The target is a dehydrogenase from Lactobacillales.

Target sequence: MMKKKVVLITGGTSGVGLAIAKSFAEIPTEIVLVGRNRARAIAAVQEIQSLSPSSDVSYLLGDLADPTENKRLATTFMTTHSRLDILFNSAGNIPKTASNNIALNLQSHYWLTHNLASTLEKSDDPRVFIITGMPLAIQLGPVYEHQFNLVDRGLWLLTHKTLLVTILAHELKSWHIKVNALFPGGVQSDLLPWTKNLGNTEVAIASKLATQSRYQTITGQFFDDKGNLVRLNNRKYGLKRAKSVLKRYLPLKTDLN

Starting minibinder, the first template: MRERVERAVEALRRELPEGDVRILIRFFDRASEEILEPLFNGDEINVPALLAYIFSWPVGGDD

Modelled complex:
């Protein structure tokens, strides 16, 4: 008898994360949504449960930007779950400051993925996704370390999350945990009325990338919103560059050659 | 579509540093009409929708 996949979605109570959860509507799964707001989390669970009557939907609350809360949330998850199959790192906000951008939108994903690595290892086929952004912006944008305004912080984040995928894929390779980037496409959100023109209410490709066997061995790569691999420049996004740039922000694992 | 993009670039130059605008111009130059069409309200660029698309905002909202 096949066990239900266990899926954890950070930022899963609204926006892109909620749209990712909707892509599992026809796949019986155990879905855990992470958010900060209890009322929004309850509403999100009710919505996903109604779309997925054969699934088990629940939530956890925590501020993933705080490293102590990040670890506590992972520990709480592990007290009720012996296995994690699929992690979507979709938590984030519009980056109003550099420090919040670094902590929530970059560091939190690294911490949480490592805090859950032993639980991911229990899966036969563990897959981790980092939600990124527009492929052309990532392909064309330079890697830089300043964050002077909103657009600077946005472009800084796209390149640094892409470098993060390279780092995590490398660091978790011996655990057979696959780590890939995903562009969710243009997703509309009730929380942000100006997104109405973006046509998608779900990230349909997310459940396919997470569950289909043809993606099982792919790691350290970037998927667009149609499931196609996006070619990235290795000098810009390879392991050497990722280590050099990200050591400023992350406690990278010791490289033994 | 070209005339709409030219007006969008002019609007962006009034609000953003030159380096940021150059990156966005390269996006406009390469993006298909399928990608660009939803980012416009009539003949004018919807700047918040553009940024939400490029940066995948909100990535879990305020969570």
């Amino acid at each position: 008898m096949m066990k239900k996949k266990v899926v954890l979605i950070t930022g899963g109570t609204s926006g892109v994360g909620l749209a990712i959860a909707k892509s599992f509507a026809e796949i019986p799964t155990e879905i855990v949504l992470v958010g900060r707001n209890r009322a929004r989390a309850i509403a999100a669970v009710q919505e996903i449960q109604s779309l997925s009557p054969s699934s088990d939907v629940s939530y956890l609350l925590g501020d993933l930007a705080d490293p102590t809360e990040n670890k506590r949330l992972a520990t709480t998850f592990m007290t009720t779950h012996s296995r994690l199959d699929i992690l979507f790192n979709s938590a984030g906000n519009i980056p109003k400051t550099a420090s919040n951008n670094i902590a929530l939108n970059l560091q939190s994903h690294y911490w949480l993925t490592h805090n859950l690595a032993s639980t991911l290892e229990k899966s036969d086929d563990p897959r981790v996704f980092i939600i990124t952004g527009m492929p052309l912006a990532i392909q064309l944008g330079p890697v830089y370390e300043h964050q002077f305004n909103l657009v600077d912080r946005g472009l800084w984040l796209l390149t640094h999350k892409t470098l993060l995928v390279t780092i995590l894929a490398h660091e978790l390779k011996s655990w057979h945990i696959k780590v890939n980037a995903l562009f969710p496409g243009g997703v509309q959100s009730d929380l942000l009325p100006w997104t109405k023109n973006l046509g998608n209410t779900e990230v349909a490709i997310a459940s396919k990338l997470a569950t289909q066997s043809r993606y099982q061995t792919i790691t350290g790569q970037f998927f667009d919103d149609k499931g196609n691999l996006v070619r990235l420049n290795n000098r810009k996004y390879g392991l050497k560059r990722a280590k050099s740039v990200l050591k400023r922000y992350l406690p990278l694992k010791t490289d033994l050659n | 579509m070209r005339e709409r993009v030219e007006r969008a670039v002019e609007a962006l130059r009034r609000e953003l540093p030159e380096g940021d605008v150059r990156i966005l111009i390269r996006f406009f130059d390469r993006a298909s009409e399928e990608i660009l069409e939803p980012l416009f309200n009539g003949d004018e660029i919807n700047v918040p929708a553009l940024l939400a698309y490029i940066f995948s905002w909100p990535v879990g909202g305020d969570d």

Every structure and binding outcome here is a computed prediction, and nothing was measured.

## Design 1

What does A31→P + A52→L do to the binder?

Prediction: Binding is predicted to be much weaker. In the template, loop residue A31 grazes target L136, and A52 in helix 4 rests against target W194. The edited binder cannot be placed reliably. Proline may distort the loop or leucine may crowd W194, but their effects cannot be separated.

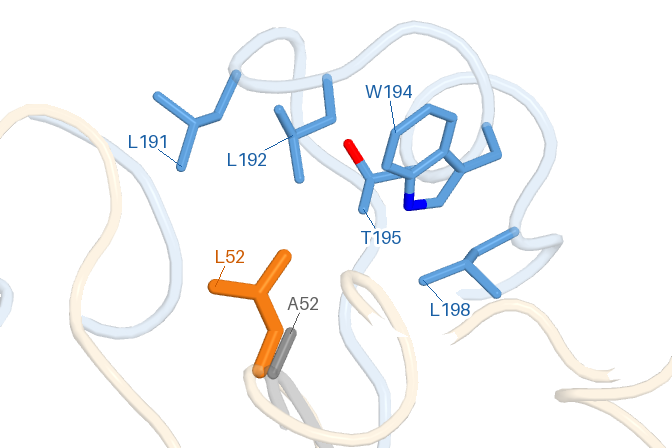
A52→L near target L192, W194 and L198, with the old side chain gray, the new one orange and target residues blue. Here and below, any dashes link polar atoms that lie close in one sampled model; a bond that most other predictions lack is treated as absent in the text.

## Design 2

How does A52→E + P58→A fare?

Prediction: It scores far below the template. Binder A52 originally meets target W194, while loop residue P58 brushes target V16. No dependable pose emerges. A charge beside tryptophan or a looser loop could be responsible.

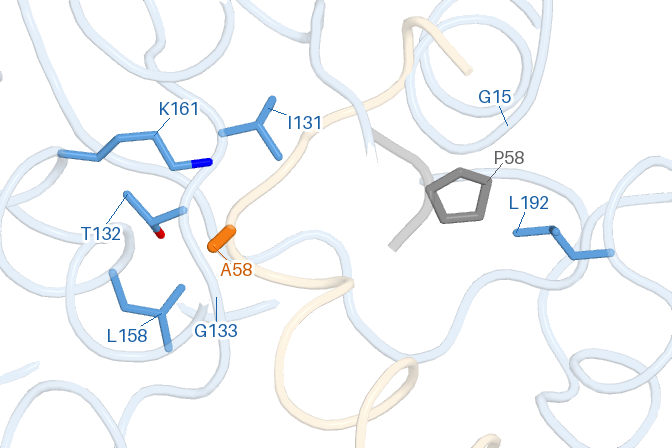
P58→A, overlaid on the template's pose, near target G15, T132 and G133.

## Design 3

What follows from R26→V?

Prediction: Predicted affinity is far lower. From helix 2, R26 lies against target L140 and hydrogen-bonds to its backbone. Valine's side chain cannot make that bond and suits helices less well, which may explain why the binder's placement becomes uncertain.

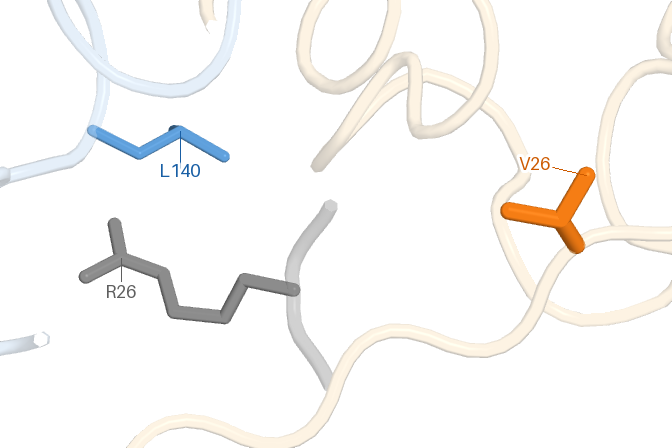
R26→V, overlaid on the template's pose, beside target L140.

## Design 4

What is the effect of I54→N?

Prediction: The edit is predicted to destabilize the complex. I54 in helix 4 presses against target M134, and their backbones share a hydrogen bond. The new pose is unclear, but polar asparagine is probably a poorer partner for the hydrophobic methionine.

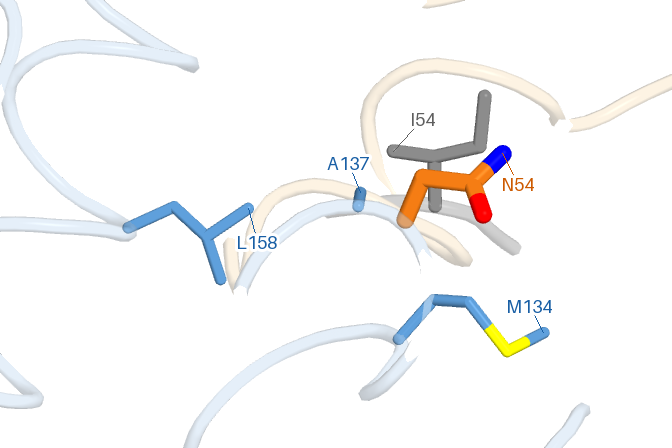
I54→N among target M134, A137 and L158.

## Design 5

How does D63→Q compare with the template?

Prediction: Predicted affinity is about the same. The binder's terminal D63 touches target G35 and forms a salt bridge with target R40, whereas glutamine only skims target G92. Binder G60 also loses its backbone hydrogen bond to target S14, suggesting that these tail contacts contribute little. The template keeps D63.

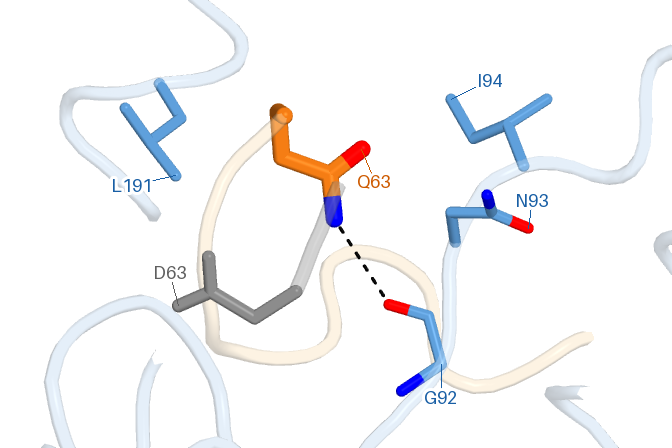
D63→Q near target G92, N93 and I94, with the old binder overlaid on the new pose.

## Design 6

What happens with R30→L + D63→L?

Prediction: The pair is predicted to be tolerated, with no gain, and is not kept. In helix 2, L30 retains arginine's contact with target L136 but not with L140. Binder L63 finds no lasting partner, and the bond from binder G60 to target S14 disappears again. The terminal salt bridge still looks dispensable.

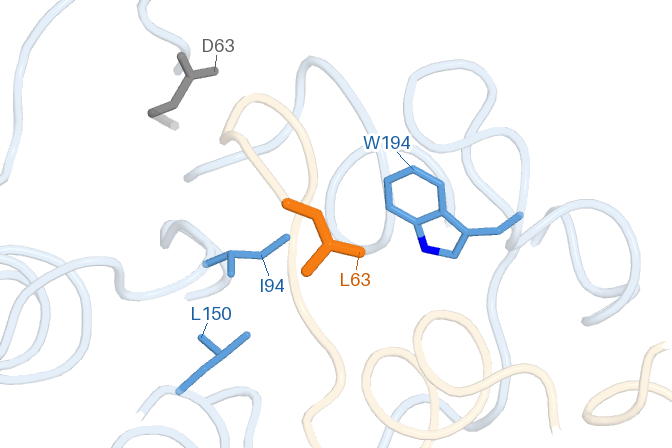
D63→L with target I94, L150 and W194, the old binder overlaid on the new pose.

## Design 7

What does N41→P do?

Prediction: Predicted binding is stronger, and this design becomes the template. Neither residue at this loop position steadily touches the target. Elsewhere, binder L24 gains contact with target V151, and binder V59 with target T195. Binder D20 is no longer close to the like charge of target D152, although binder L16 and R26 lose their packing against target V151 and L140, respectively. Proline may act indirectly, stiffening the loop and adjusting how the helices sit.

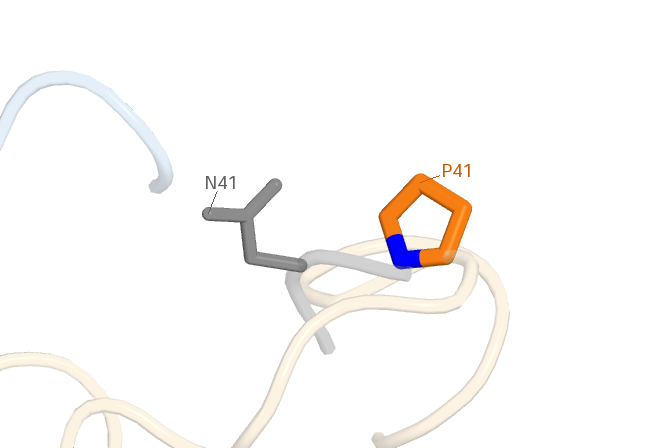
N41→P, with the old binder overlaid on the new pose and no target residue close enough to draw.

## Design 8

How does F27→L fare?

Prediction: It scores about level with the template and is not carried forward. F27 in helix 2 contacts target A137, L140 and L155, while leucine contacts L136 and A137. Binder L16 and I23 pick up target V151 and P142, respectively, but binder D20 again approaches target D152. This nonpolar patch seems to accept either hydrophobic side chain.

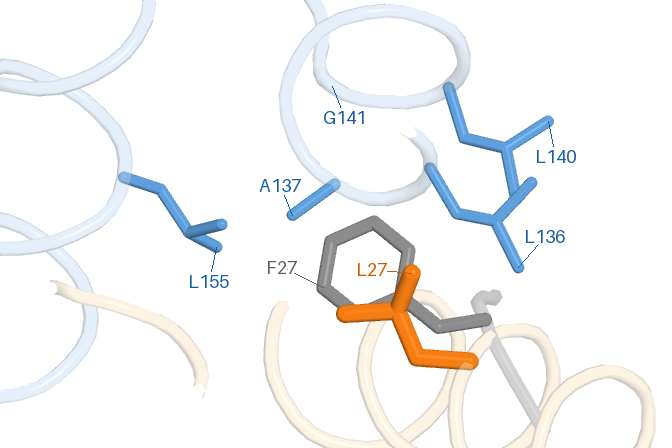
F27→L beside target L136, A137, L140 and L155.

## Design 9

What comes of W57→F?

Prediction: The edit is predicted to be highly damaging. W57, in the loop after helix 4, nestles against target I94, P95 and L150. With phenylalanine, no reliable binding arrangement is found. The smaller ring probably cannot span the same hydrophobic surface.

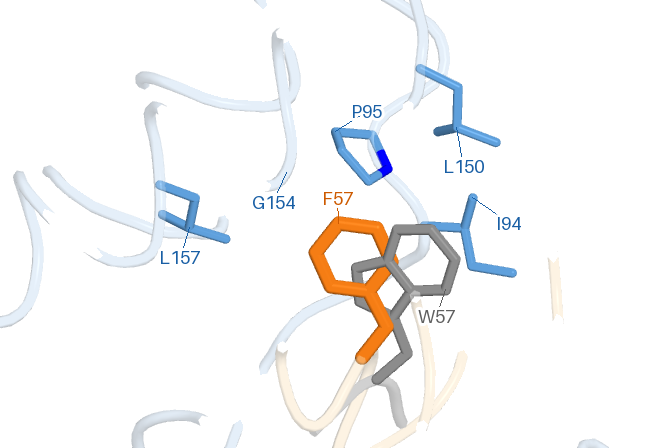
W57→F near target I94, P95 and L150.

## Design 10

What is the effect of F55→W?

Prediction: Predicted affinity is much lower. F55 in helix 4 fits against target V151, G154, L155 and L158. Glycine's lack of a side chain plausibly leaves a hollow for the phenyl ring. Tryptophan may be too bulky for it, though the new pose is too uncertain to show this.

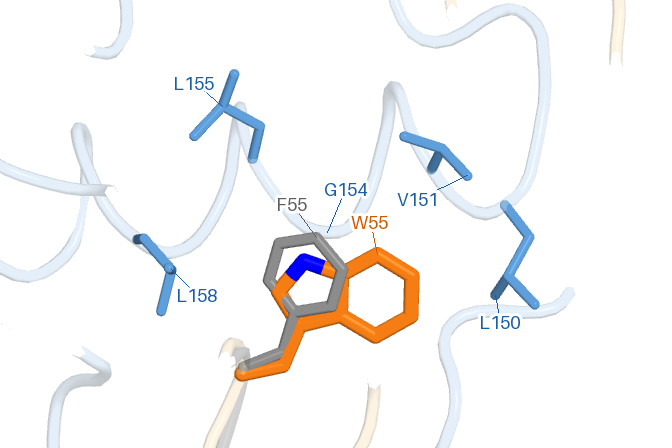
F55→W among target V151, G154, L155 and L158.

## Design 11

And what about F55→I?

Prediction: Predicted binding is far weaker. The binder has no well-defined placement once isoleucine replaces the ring that meets target V151, G154, L155 and L158. Since both larger and smaller hydrophobic replacements fare poorly, this site appears to select for shape.

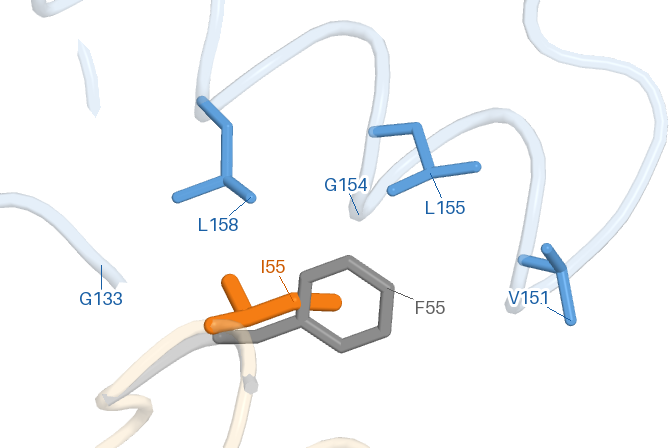
F55→I near target G133, V151, G154, L155 and L158.

## Design 12

How does N46→R affect the complex?

Prediction: It is predicted to destabilize the complex greatly. Loop residue N46 makes only glancing contact with target W194, and the arginine design yields no trustworthy pose. So light a contact does not explain so large a loss.

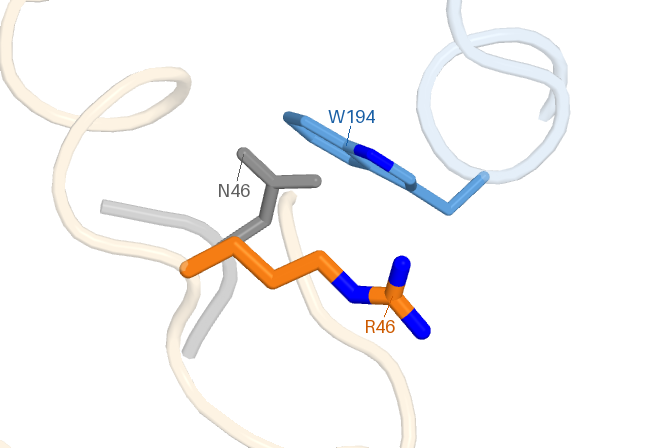
N46→R beside target W194.

## Design 13

What follows from P38→A?

Prediction: Predicted affinity is much higher, and the template now carries P38→A + N41→P. Position 38 in helix 3 has no persistent target contact before or after, but nearby binder E34 gains a salt bridge with target K226. Proline interrupts a helix's backbone hydrogen bonding, so alanine may steady helix 3 and help position its neighbors.

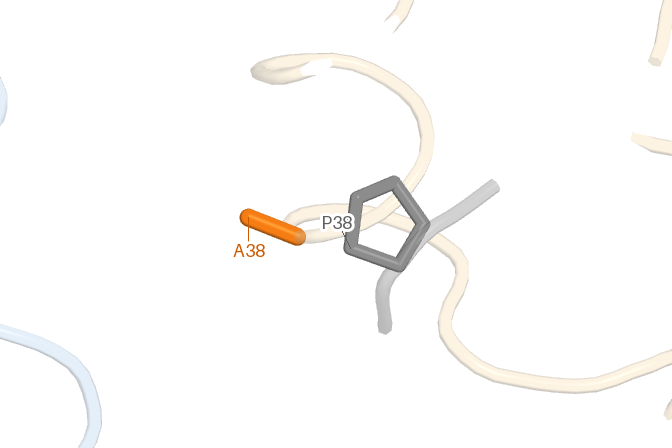
P38→A, with no target residue near enough to draw.

## Design 14

What does L51→M + Y53→E do?

Prediction: The design scores far below the template. In helix 4, L51 originally just grazes target V151, while Y53 lies across target M134, F183, G185 and G186. The new binding geometry is unresolved. Putting a charge on that largely nonpolar surface is a plausible cause, but neither edit is tested alone.

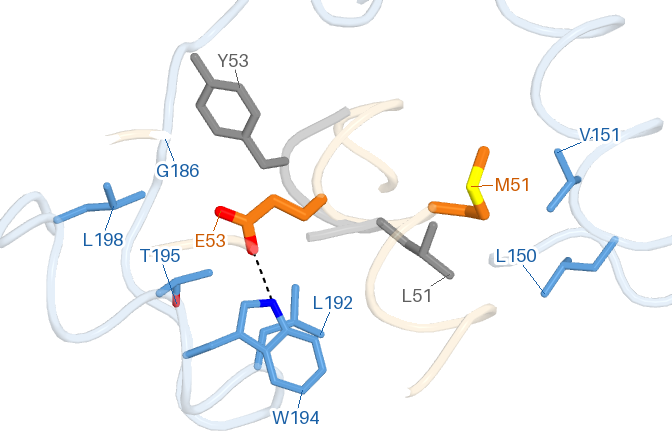
L51→M + Y53→E near target V151, G186, W194 and L198.

## Design 15

How does Y53→V + V59→N fare?

Prediction: Binding is expected to be much weaker. Binder V53 keeps target G186 and reaches L198, but gives up M134, F183 and G185. In the binder's last loop, N59 contacts target G15, S189 and L192, losing valine's contact with T195 and its backbone hydrogen bond to S189. Contacts also shift elsewhere, with binder F27 leaving target L140 and L155 for L136. Either the missing ring or the altered loop could account for the drop.

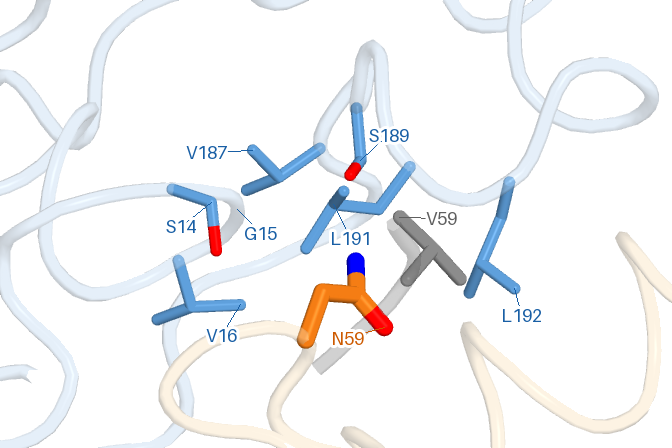
V59→N near target G15, S189 and L192.

## Design 16

What happens with P58→G + D63→Q?

Prediction: The pair is predicted to be severely damaging. Binder P58 sits against target G92 and N93, whereas glycine only brushes G15, V16 and L192. Binder Q63 leans on target R36 and L104, where aspartate lightly touched R36 and G92. Binder N46 loses a hydrogen bond to target W194's backbone, and binder A49 loses target L198. Because D63→Q alone is tolerated on an earlier template, added flexibility from glycine is the likelier cause.

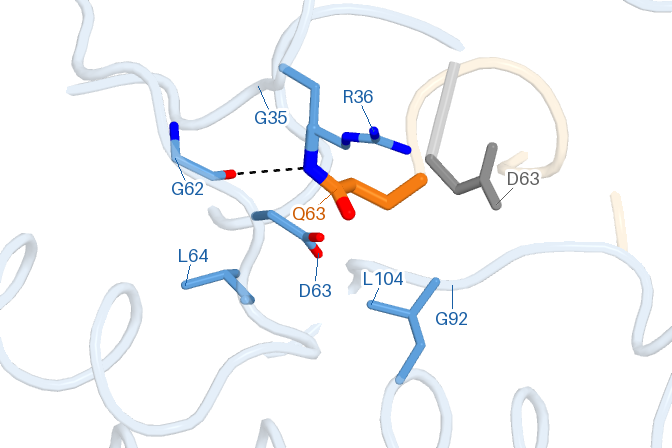
Binder D63→Q near target R36, G92 and L104.

## Design 17

What comes of R30→A + E37→R?

Prediction: The pair is predicted to be advantageous, and both edits join the template. In helix 2, A30 contacts target L136, where arginine contacted L140. Position 37 in helix 3 has no stable target partner either way, while binder A49 gains contact with target W194. Smaller bulk or a changed surface charge may help the helices settle, but neither edit can be credited alone.

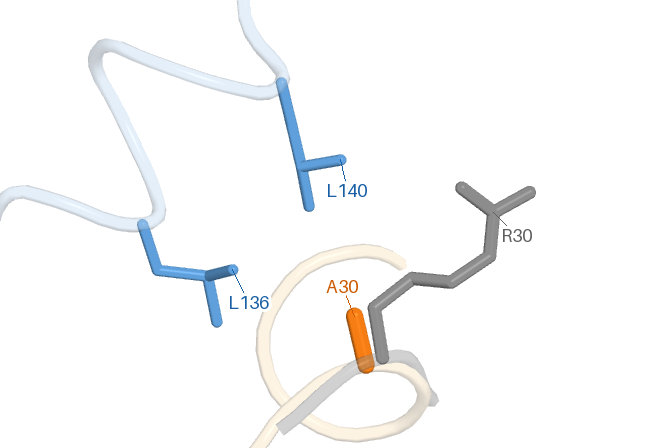
R30→A beside target L136 and L140.

## What the target wants

Design 17 is the best overall. It carries R30→A + E37→R + P38→A + N41→P, and its predicted affinity is far higher than that of the start, with a confidently modelled interface.

Final sequence: MRERVERAVEALRRELPEGDVRILIRFFDAASEEILRALFPGDEINVPALLAYIFSWPVGGDD

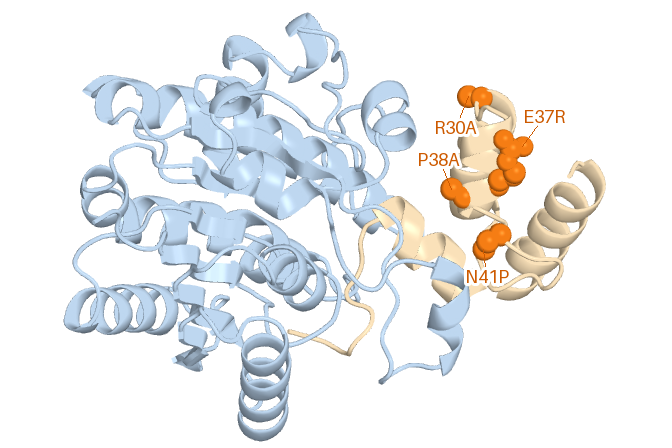
The final complex, with the target pale blue, the binder pale orange and side chains that differ from the start as orange spheres.

The predictions favor a largely hydrophobic interface centered on binder positions 53 to 58. The clearest preferences are phenylalanine at 55 against target V151, G154, L155 and L158, tryptophan at 57 against target I94, P95 and L150, and nonpolar isoleucine at 54 against target M134. Paired edits also suggest keeping tyrosine at 53, proline at 58 and a small residue at 52.

On the binder's helix 2, the predictions favor arginine over valine at 26 and accept phenylalanine or leucine at 27. Positions 30 and 63 are more permissive. The gains from single edits, alanine within helix 3 and proline in the following loop, involve no steady target contact and probably work by supporting the fold.

The predictions argue against resizing the binder's aromatic side chains at 55 and 57, making 54 polar, placing arginine at 46 and, less certainly, removing the ring at 53 or loosening the loop at 58.